Q: The target is a diamine N-acetyltransferase from Cytophagales, with this sequence: MEQIEIRKARIDDVPAIYDLVKELALFEKAPNEVSSSFDDFIQNGFQENPIFASNLIFFEGKLAGFALWYFRFSTWKGKRLYLEDLYIKEEFRSLGLGKMLLDETVLEAKRTQCTGMMWQVLDWNEPAIQFYSKYGVKFDAGWLNVHLDL

The starting minibinder is: SNPEAERLFEELKKLIAKAKEKGNKAAARNLMMLAKALAFFMALLDDDDDGTSPETKKAQMEAAIRVIRERIEEMKKAGLL

Here is the predicted structure of the unmutated complex.
């Protein structure tokens, strides 16, 4: 019998989350700023007023991947869960774990009374868009992501 | 796992590191967006047991990979990398 566990990340998990995020190459800081990026996860996810949360998935006691999300407020649609990251380590792919993490994230959105859940797909990646269509989602287009660096 | 997808993922990580080393923040951000999108897609396509054949899943992955590689080449030709 396969043992699969999904649980919410705790402060003691930050080193493991940090390592997974490094595998995604998602840091905008220089590669040698490891300690400051680690502190960012603690400050923003595991202190008094966290602005993100994460679920971890384990296969046979080994960390296999993570989902990371935050809430956003839409003046039109209310509370939304934005799924920022979904990642399964290469050695644990094709075991159904990514789908299980997505499903648990949907349950989290329901438990926290969100009106819906959001993620992104590249608007020119038609094969990925076609794949995501099977989840009964709506695609919003026509909005640019505007970035002002400070 | 799909070897072509893993190869593209590793290529993206190398391109991101190069962009950061050059101080090209726009390129790094765009490439990280590609890597994140690819990882997200890989997590669901390979793991989704929706009755789709392994051959069809492979074709779906390869089609998405092809589009991403074409975008990377467009960025190179436009001098954005």
């Amino acid at each position: 019998m396969e043992q699969i566990e999904i649980r919410k990340a705790r402060i003691d998990d930050v080193p493991a989350i940090y390592d997974l995020v490094k595998e995604l190459a998602l840091f905008e800081k220089a590669p040698n700023e490891v300690s400051s990026s680690f502190d960012d996860f603690i400050q923003n996810g595991f202190q008094e007023n966290p602005i993100f949360a994460s679920n971890l998935i384990f296969f046979e006691g080994k960390l296999a991947g993570f989902a990371l999300w935050y809430f956003r407020f839409s003046t039109w649609k209310g509370k939304r869960l934005y799924l920022e990251d979904l990642y399964i380590k290469e050695e644990f792919r094709s075991l159904g774990l990514g789908k299980m993490l997505l499903d648990e994230t949907v349950l989290e959105a329901k438990r926290t009374q969100c009106t819906g859940m959001m993620w992104q797909v590249l608007d020119w990646n038609e094969p990925a868009i076609q794949f995501y269509s099977k989840y009964g989602v709506k695609f919003d287009a026509g909005w640019l992501n505007v970035h002002l660096d400070l | 796992s799909n070897p072509e997808a893993e190869r593209l993922f590793e290529e993206l990580k190398k391109l991101i590191a190069k962009a950061k080393e050059k101080g090209n923040k726009a390129a790094a951000r765009n490439l990280m967006m590609l890597a994140k999108a690819l990882a997200f897609f890989m997590a669901l396509l390979d793991d989704d047991d929706d009755g789709t054949s392994p051959e069809t899943k492979k074709a779906q992955m390869e089609a998405a990979i092809r589009v991403i590689r074409e975008r990377i080449e467009e960025m190179k030709k436009a001098g954005l990398l």

A: Nothing here comes from an assay; the structures and all effects on binding are a model's predictions.

Q: What do the binder replacements E6N, K13Y and K36Y do?

A: Predicted binding is greatly reduced, so the starting design remains the reference, the best so far. In helix 1, Glu6 gives up a salt bridge with target Arg93, and Lys13 its contact with target Ala25. In helix 2, tyrosine cannot reproduce Lys36's salt bridge with target Glu84. Lost charge pairing may be responsible, but the variant has no reliable pose to inspect.

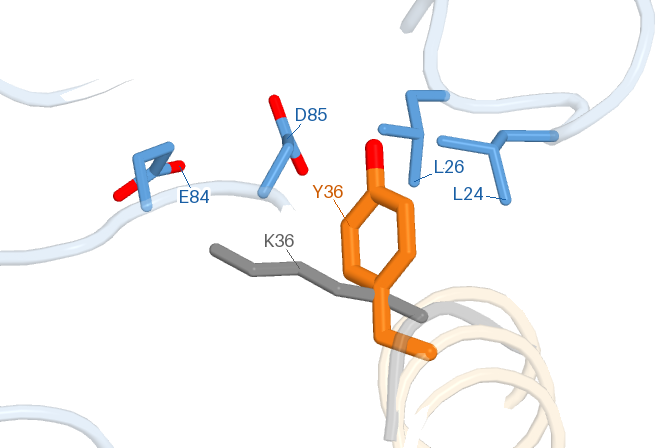
K36Y overlaid on the reference pose near target Leu26, Glu84 and Asp85, with the old side chain gray, the new one orange and target residues blue. These views use one predicted model apiece and draw its polar contacts as dashes; only those that persist from model to model count as bonds in the text.

Q: What about D47N with Q60V?

A: The calculation strongly disfavors the pair. Loop residue Asp47 hydrogen-bonds to the target backbone at Ser94, Leu95 and Gly98, whereas Asn47 only rests against target Lys99. Val60 in helix 3 gains contact with target Phe131. A carboxylate may suit that backbone better than an amide, though neither replacement is isolated.

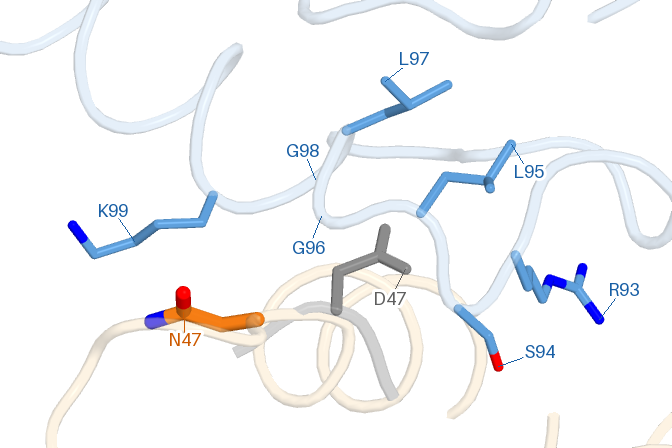
D47N beside target Ser94, Leu95, Gly98 and Lys99.

Q: How do K20D and R71L fare?

A: The modelled interface deteriorates sharply. In helix 1, Asp20 trades lysine's hydrogen bond to the target's Phe27 backbone for contacts with its Ala30 and Asn32. Leu71 in helix 3 touches target Trp124, as arginine does. Binder Met32 and Lys36 both lose target Leu26, suggesting a disturbance that spreads to helix 2.

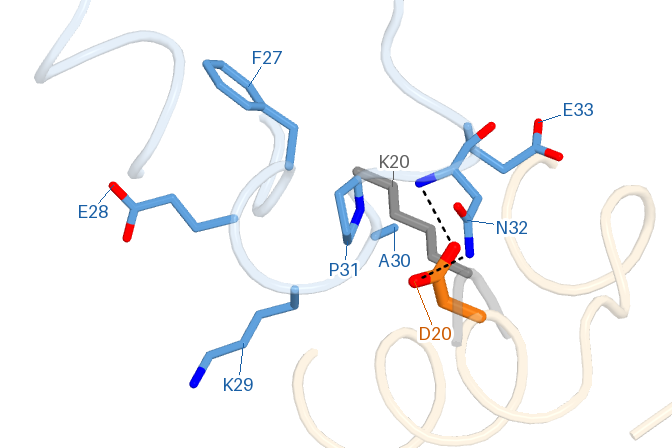
K20D near target Phe27, Ala30 and Asn32.

Q: And A63G with A64S, in helix 3?

A: Predicted binding is improved, and this design becomes the reference. Ser64 hydrogen-bonds to target Asn125, which alanine hardly reaches, while Gly63 largely lets go of target Pro127. Binder Gln60 also settles against target Phe131. The new hydroxyl plausibly helps, but its effect cannot be separated from the glycine's.

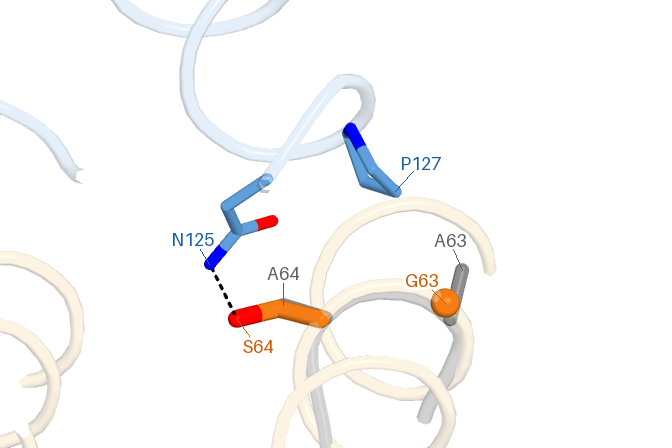
A63G and A64S with target Asn125 and Pro127.

Q: What happens with E6R, D46N and V67L?

A: Predicted binding is essentially unchanged, so the reference stays. Arg6 turns a like-charge encounter with target Glu90 into a salt bridge but forfeits the bridge to target Arg93. Loop residue Asn46 loses a hydrogen bond to target Ser94, and Leu67 in helix 3 adds contact with target Pro127. Gains and losses may cancel.

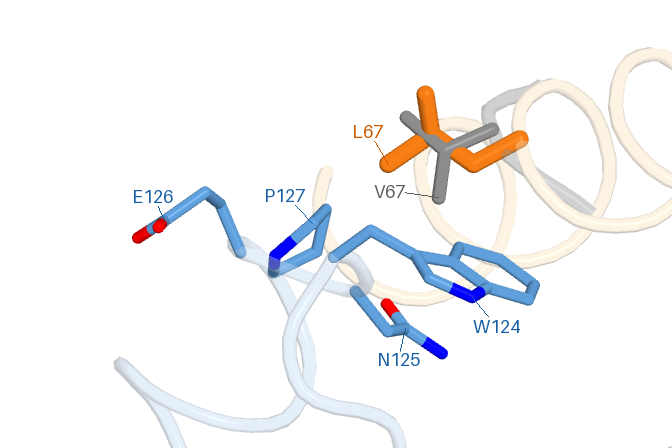
V67L with target Trp124, Asn125 and Pro127.

Q: What does G51L do?

A: It is favored by the calculation and joins the reference. Glycine at this loop position has no lasting target contact, while leucine lies against target Lys134, probably along the hydrocarbon part of its side chain. Binder Phe41 also gains a backbone hydrogen bond to target Tyr132. The gains apparently outweigh binder Asp50's lost salt bridge with that lysine.

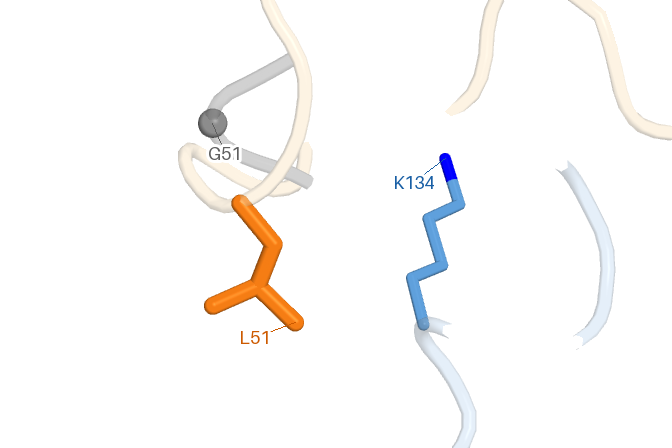
G51L next to target Lys134.

Q: How about Q60Y?

A: This replacement is expected to reduce affinity and is dropped. Tyr60 keeps target Phe131 and adds target Pro127 and Gln130, but binder Phe40 loses its packing on target Tyr132, and the Phe41 backbone its hydrogen bond there. The bulkier ring may gain contacts at the expense of helix 2's fit.

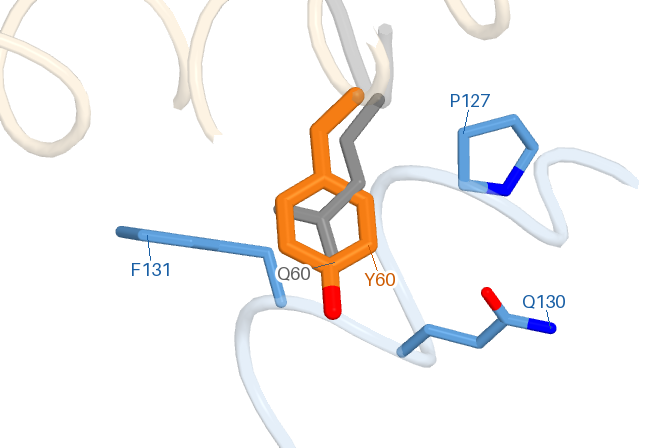
Q60Y with target Pro127, Gln130 and Phe131.

Q: What comes of E10R, A37Q and F40M?

A: The modelled interface deteriorates, leaving the reference in place. Arg10 in helix 1 pairs with target Glu90, Gln37 in helix 2 hydrogen-bonds to the target's Gln120 backbone, and Met40 keeps phenylalanine's partners. Those contacts do not explain the decline, although nearby binder Ala43 loses target Leu86, and the hydrogen bond to target Tyr132 disappears.

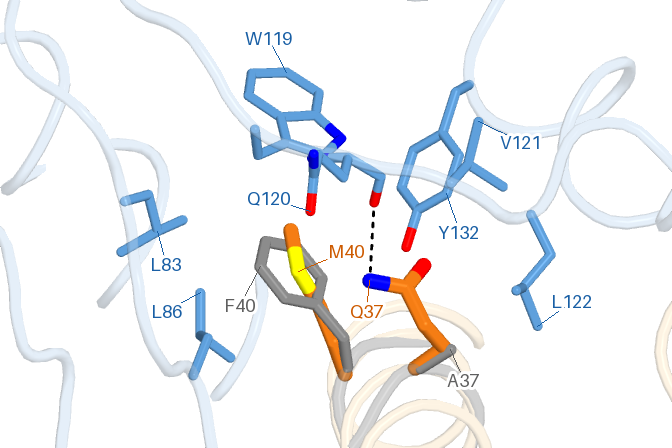
F40M and A37Q among target Leu86, Trp119, Gln120 and Leu122.

Q: And A37L, K57P and R71M?

A: They are strongly disfavored, and the binder cannot be placed with confidence. In the reference, Ala37 meets target Leu122, Lys57 target Phe131, and Arg71 target Trp124. Leucine could crowd the interface and proline could distort helix 3, but both explanations are conjecture.

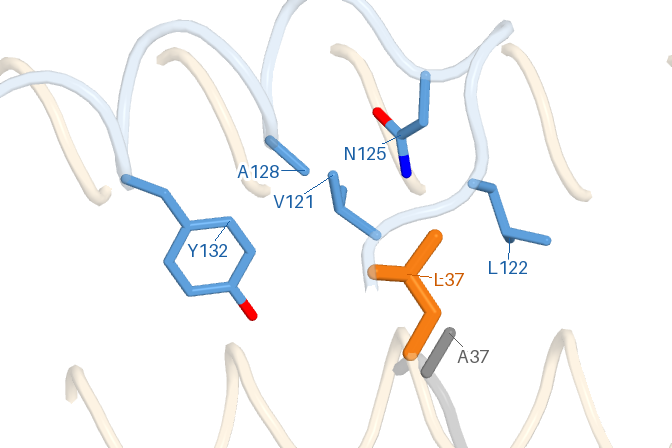
A37L overlaid on the reference pose near target Val121, Leu122 and Tyr132.

Q: What does F40M do alone?

A: Predicted binding is reduced, so phenylalanine stays. Phe40 sits among the target's Leu83, Leu86, Trp119 and Tyr132, of which methionine here keeps only Leu86 and Trp119. A broad, rigid ring probably fills this hydrophobic pocket better than a flexible chain, even when methionine reaches the same partners, as in the earlier combination.

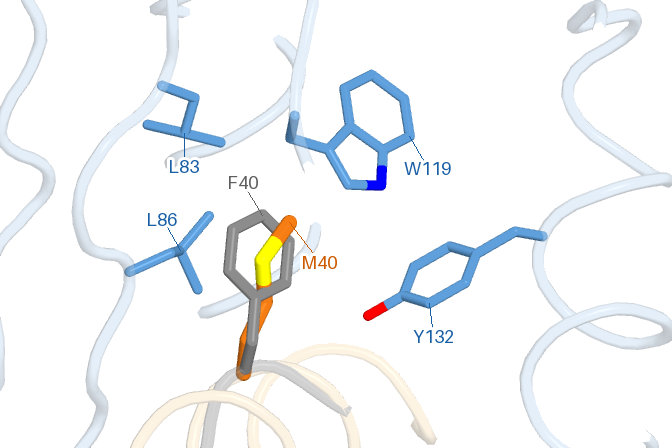
F40M among target Leu83, Leu86, Trp119 and Tyr132.

Q: How do E6D, L34M and L45F fare?

A: Together they are expected to enhance affinity, and all three enter the reference. Asp6 preserves the salt bridge with target Arg93. In helix 2, Met34 keeps target Trp124 but loses target Leu122, and Phe45 only grazes target Phe131, as leucine does. The contacts offer no clear reason for the gain.

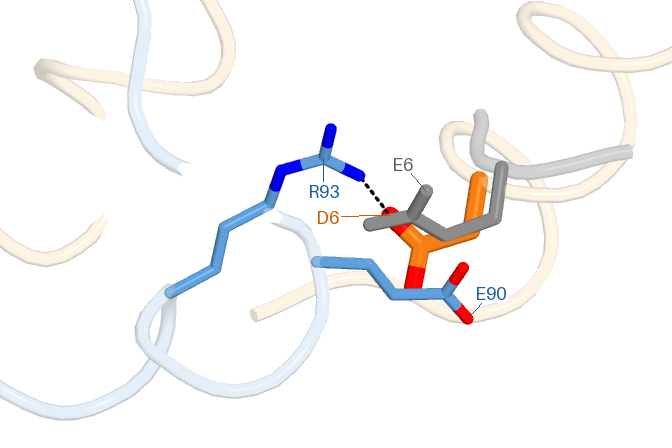
E6D with target Glu90 and Arg93.

Q: What about D6R, K36P and L44F?

A: Predicted binding falls steeply, and no trustworthy pose emerges. The design removes Asp6's pairing with target Arg93 and Lys36's with target Glu84 and Asp85. Proline may also kink helix 2, and phenylalanine may overfill Leu44's space by target Leu86 and Leu102. Any of these could contribute.

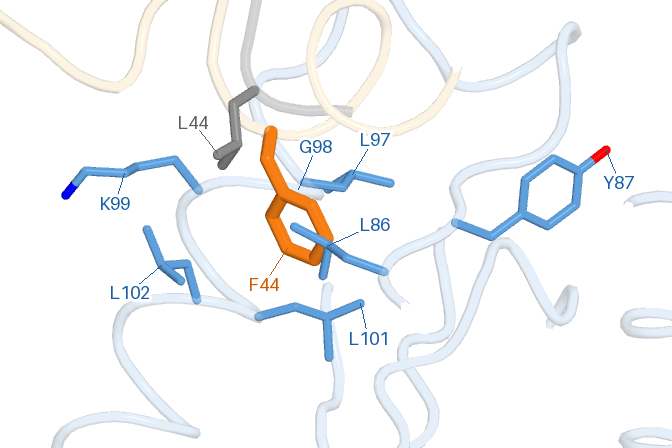
L44F overlaid on the reference pose near target Leu86, Lys99 and Leu102.

Q: And F40M, Q60Y and V67A together?

A: The calculation heavily disfavors this design. Met40 loses target Tyr132, Tyr60 again spreads onto target Pro127 and Gln130, and Ala67 retains valine's partners, target Trp124 and Asn125. The first two replacements are each disfavored alone, so their costs may accumulate; alanine's share is unknown.

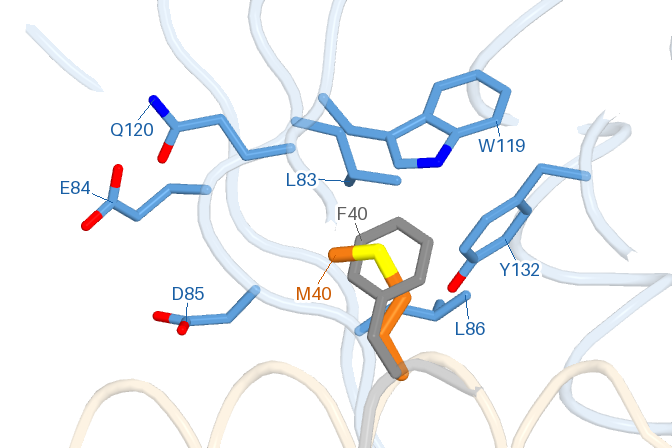
F40M with target Leu83, Asp85, Leu86, Trp119 and Tyr132.

Q: What is the effect of L44D?

A: The modelled interface deteriorates badly. Leu44, late in helix 2, contacts the target's Leu86, Lys99, Leu102 and Phe131. Aspartate keeps only the last of these, though it adds a hydrogen bond to target Tyr135. That bond probably cannot repay the lost packing and the cost of putting a charge in greasy surroundings.

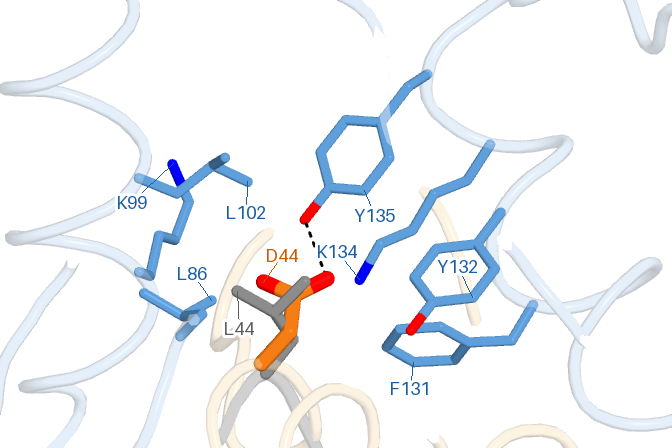
L44D among target Leu86, Leu102, Phe131 and Tyr135.

Q: What about the charge reversal R29E?

A: Predicted binding stays about level, and the reference keeps arginine. Arg29 in helix 2 forms salt bridges in the starting design but now merely brushes target Glu28, and glutamate finds no stable partner. There seems to be little left to lose here.

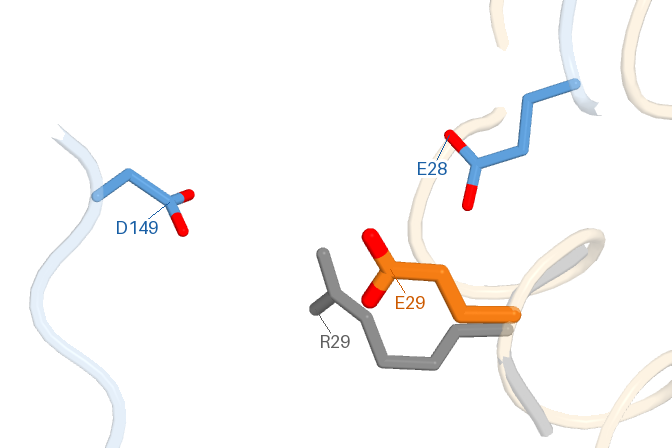
R29E with target Glu28 and Asp149.

Q: And K36R?

A: The calculation has no real preference, so lysine is retained. Arginine loses the packing on target Leu26 and the hydrogen bond to the target's Glu84 backbone, yet keeps the salt bridges with its Glu84 and Asp85. Positive charge appears to be what this acidic patch chiefly needs.

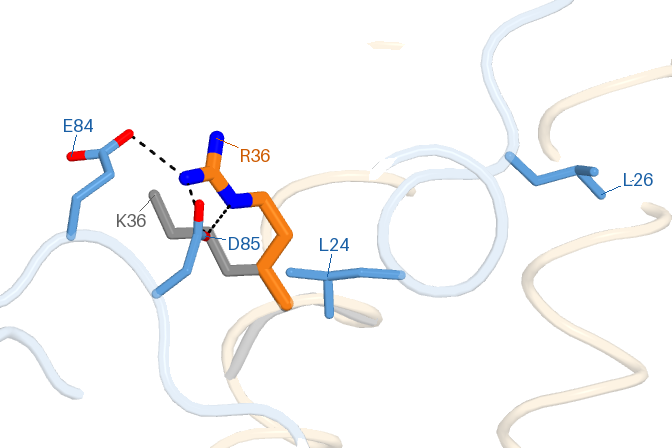
K36R facing target Leu26, Glu84 and Asp85.

Q: How do F41W and F45Y turn out?

A: They are expected to reduce affinity substantially. Trp41 keeps phenylalanine's contacts with target Ala128 and Phe131, but packing on target Tyr132 takes the place of the backbone hydrogen bond. Tyr45 still hardly meets the target. The larger indole may fit poorly, though it is not examined alone.

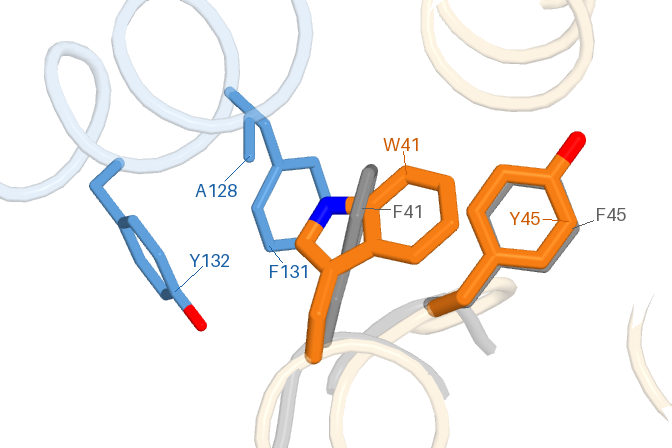
F41W and F45Y with target Ala128, Phe131 and Tyr132.

Q: What happens with K36R, F41L and F45E?

A: Predicted binding is reduced. Arg36 keeps its salt bridges, Leu41 loses target Ala128 and the hydrogen bond to target Tyr132, and Glu45 remains at the fringe of target Phe131. Since K36R alone is roughly neutral, the two lost binder rings are the likelier cause.

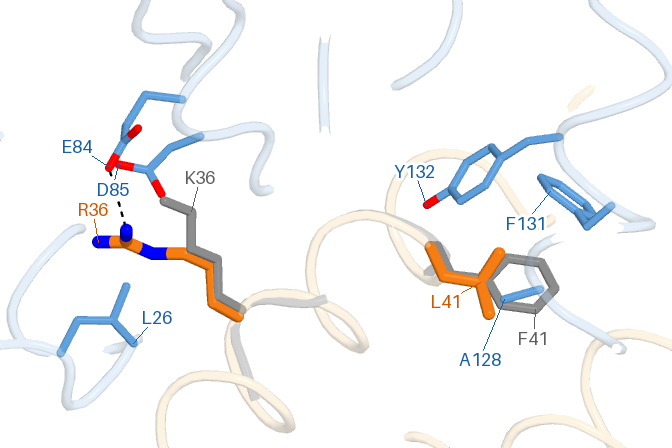
K36R and F41L with target Glu84, Asp85, Ala128, Phe131 and Tyr132.

Q: And F41Y with D46T?

A: The pair is disfavored by the calculation. Tyr41 reproduces phenylalanine's contacts, while Thr46 leaves target Ser94 and scarcely reaches target Gly96. The cost could lie in that lost loop contact or in accommodating tyrosine's hydroxyl.

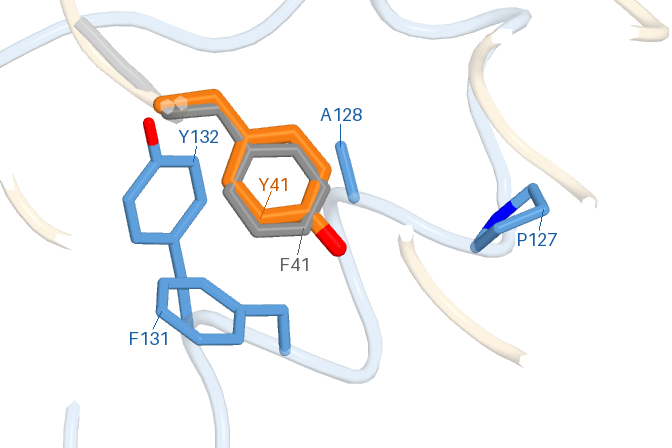
F41Y near target Ala128, Phe131 and Tyr132.

Q: Which design is best overall?

A: The one carrying E6D, L34M, L45F, G51L, A63G and A64S. Its predicted binding is much improved over the start, and its interface is modelled with confidence. Its sequence is: SNPEADRLFEELKKLIAKAKEKGNKAAARNLMMMAKALAFFMALFDDDDDLTSPETKKAQMEGSIRVIRERIEEMKKAGLL

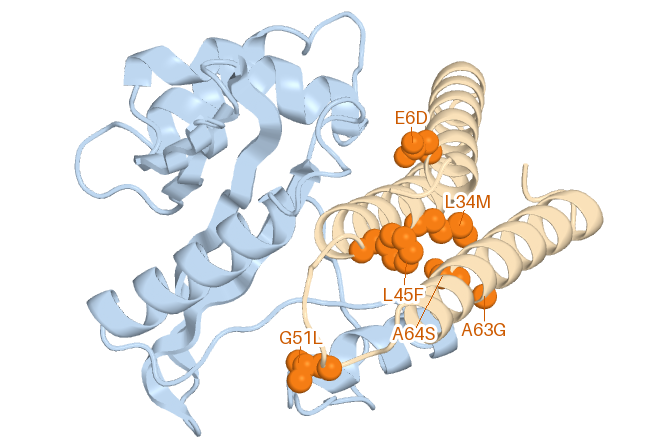
The final complex, with the target pale blue, the binder pale orange and side chains that differ from the start as orange spheres.

Q: What does this target want from a binder?

A: The predictions favor a hydrophobic face on helix 2: Phe40 in the pocket around target Trp119, Phe41 against target Ala128 and Phe131, and Leu44 by target Leu86 and Leu102. Beside it, they favor lysine or arginine at binder position 36, facing target Glu84 and Asp85.

At the edges, the favored designs have an acid at position 6 for target Arg93, aspartate at 47, leucine at 51 for target Lys134, and Gly63 with Ser64, whose hydroxyl reaches target Asn125. Met34 and Phe45 arrive with Asp6, so their separate value is unknown.

The predictions argue against aspartate at 44, methionine at 40 and tyrosine at 60. Less certainly, because these occur only in combinations, they discourage helix prolines and replacing Lys20, Phe41 or Asp47. An added contact seems worth little if it unsettles helix 2.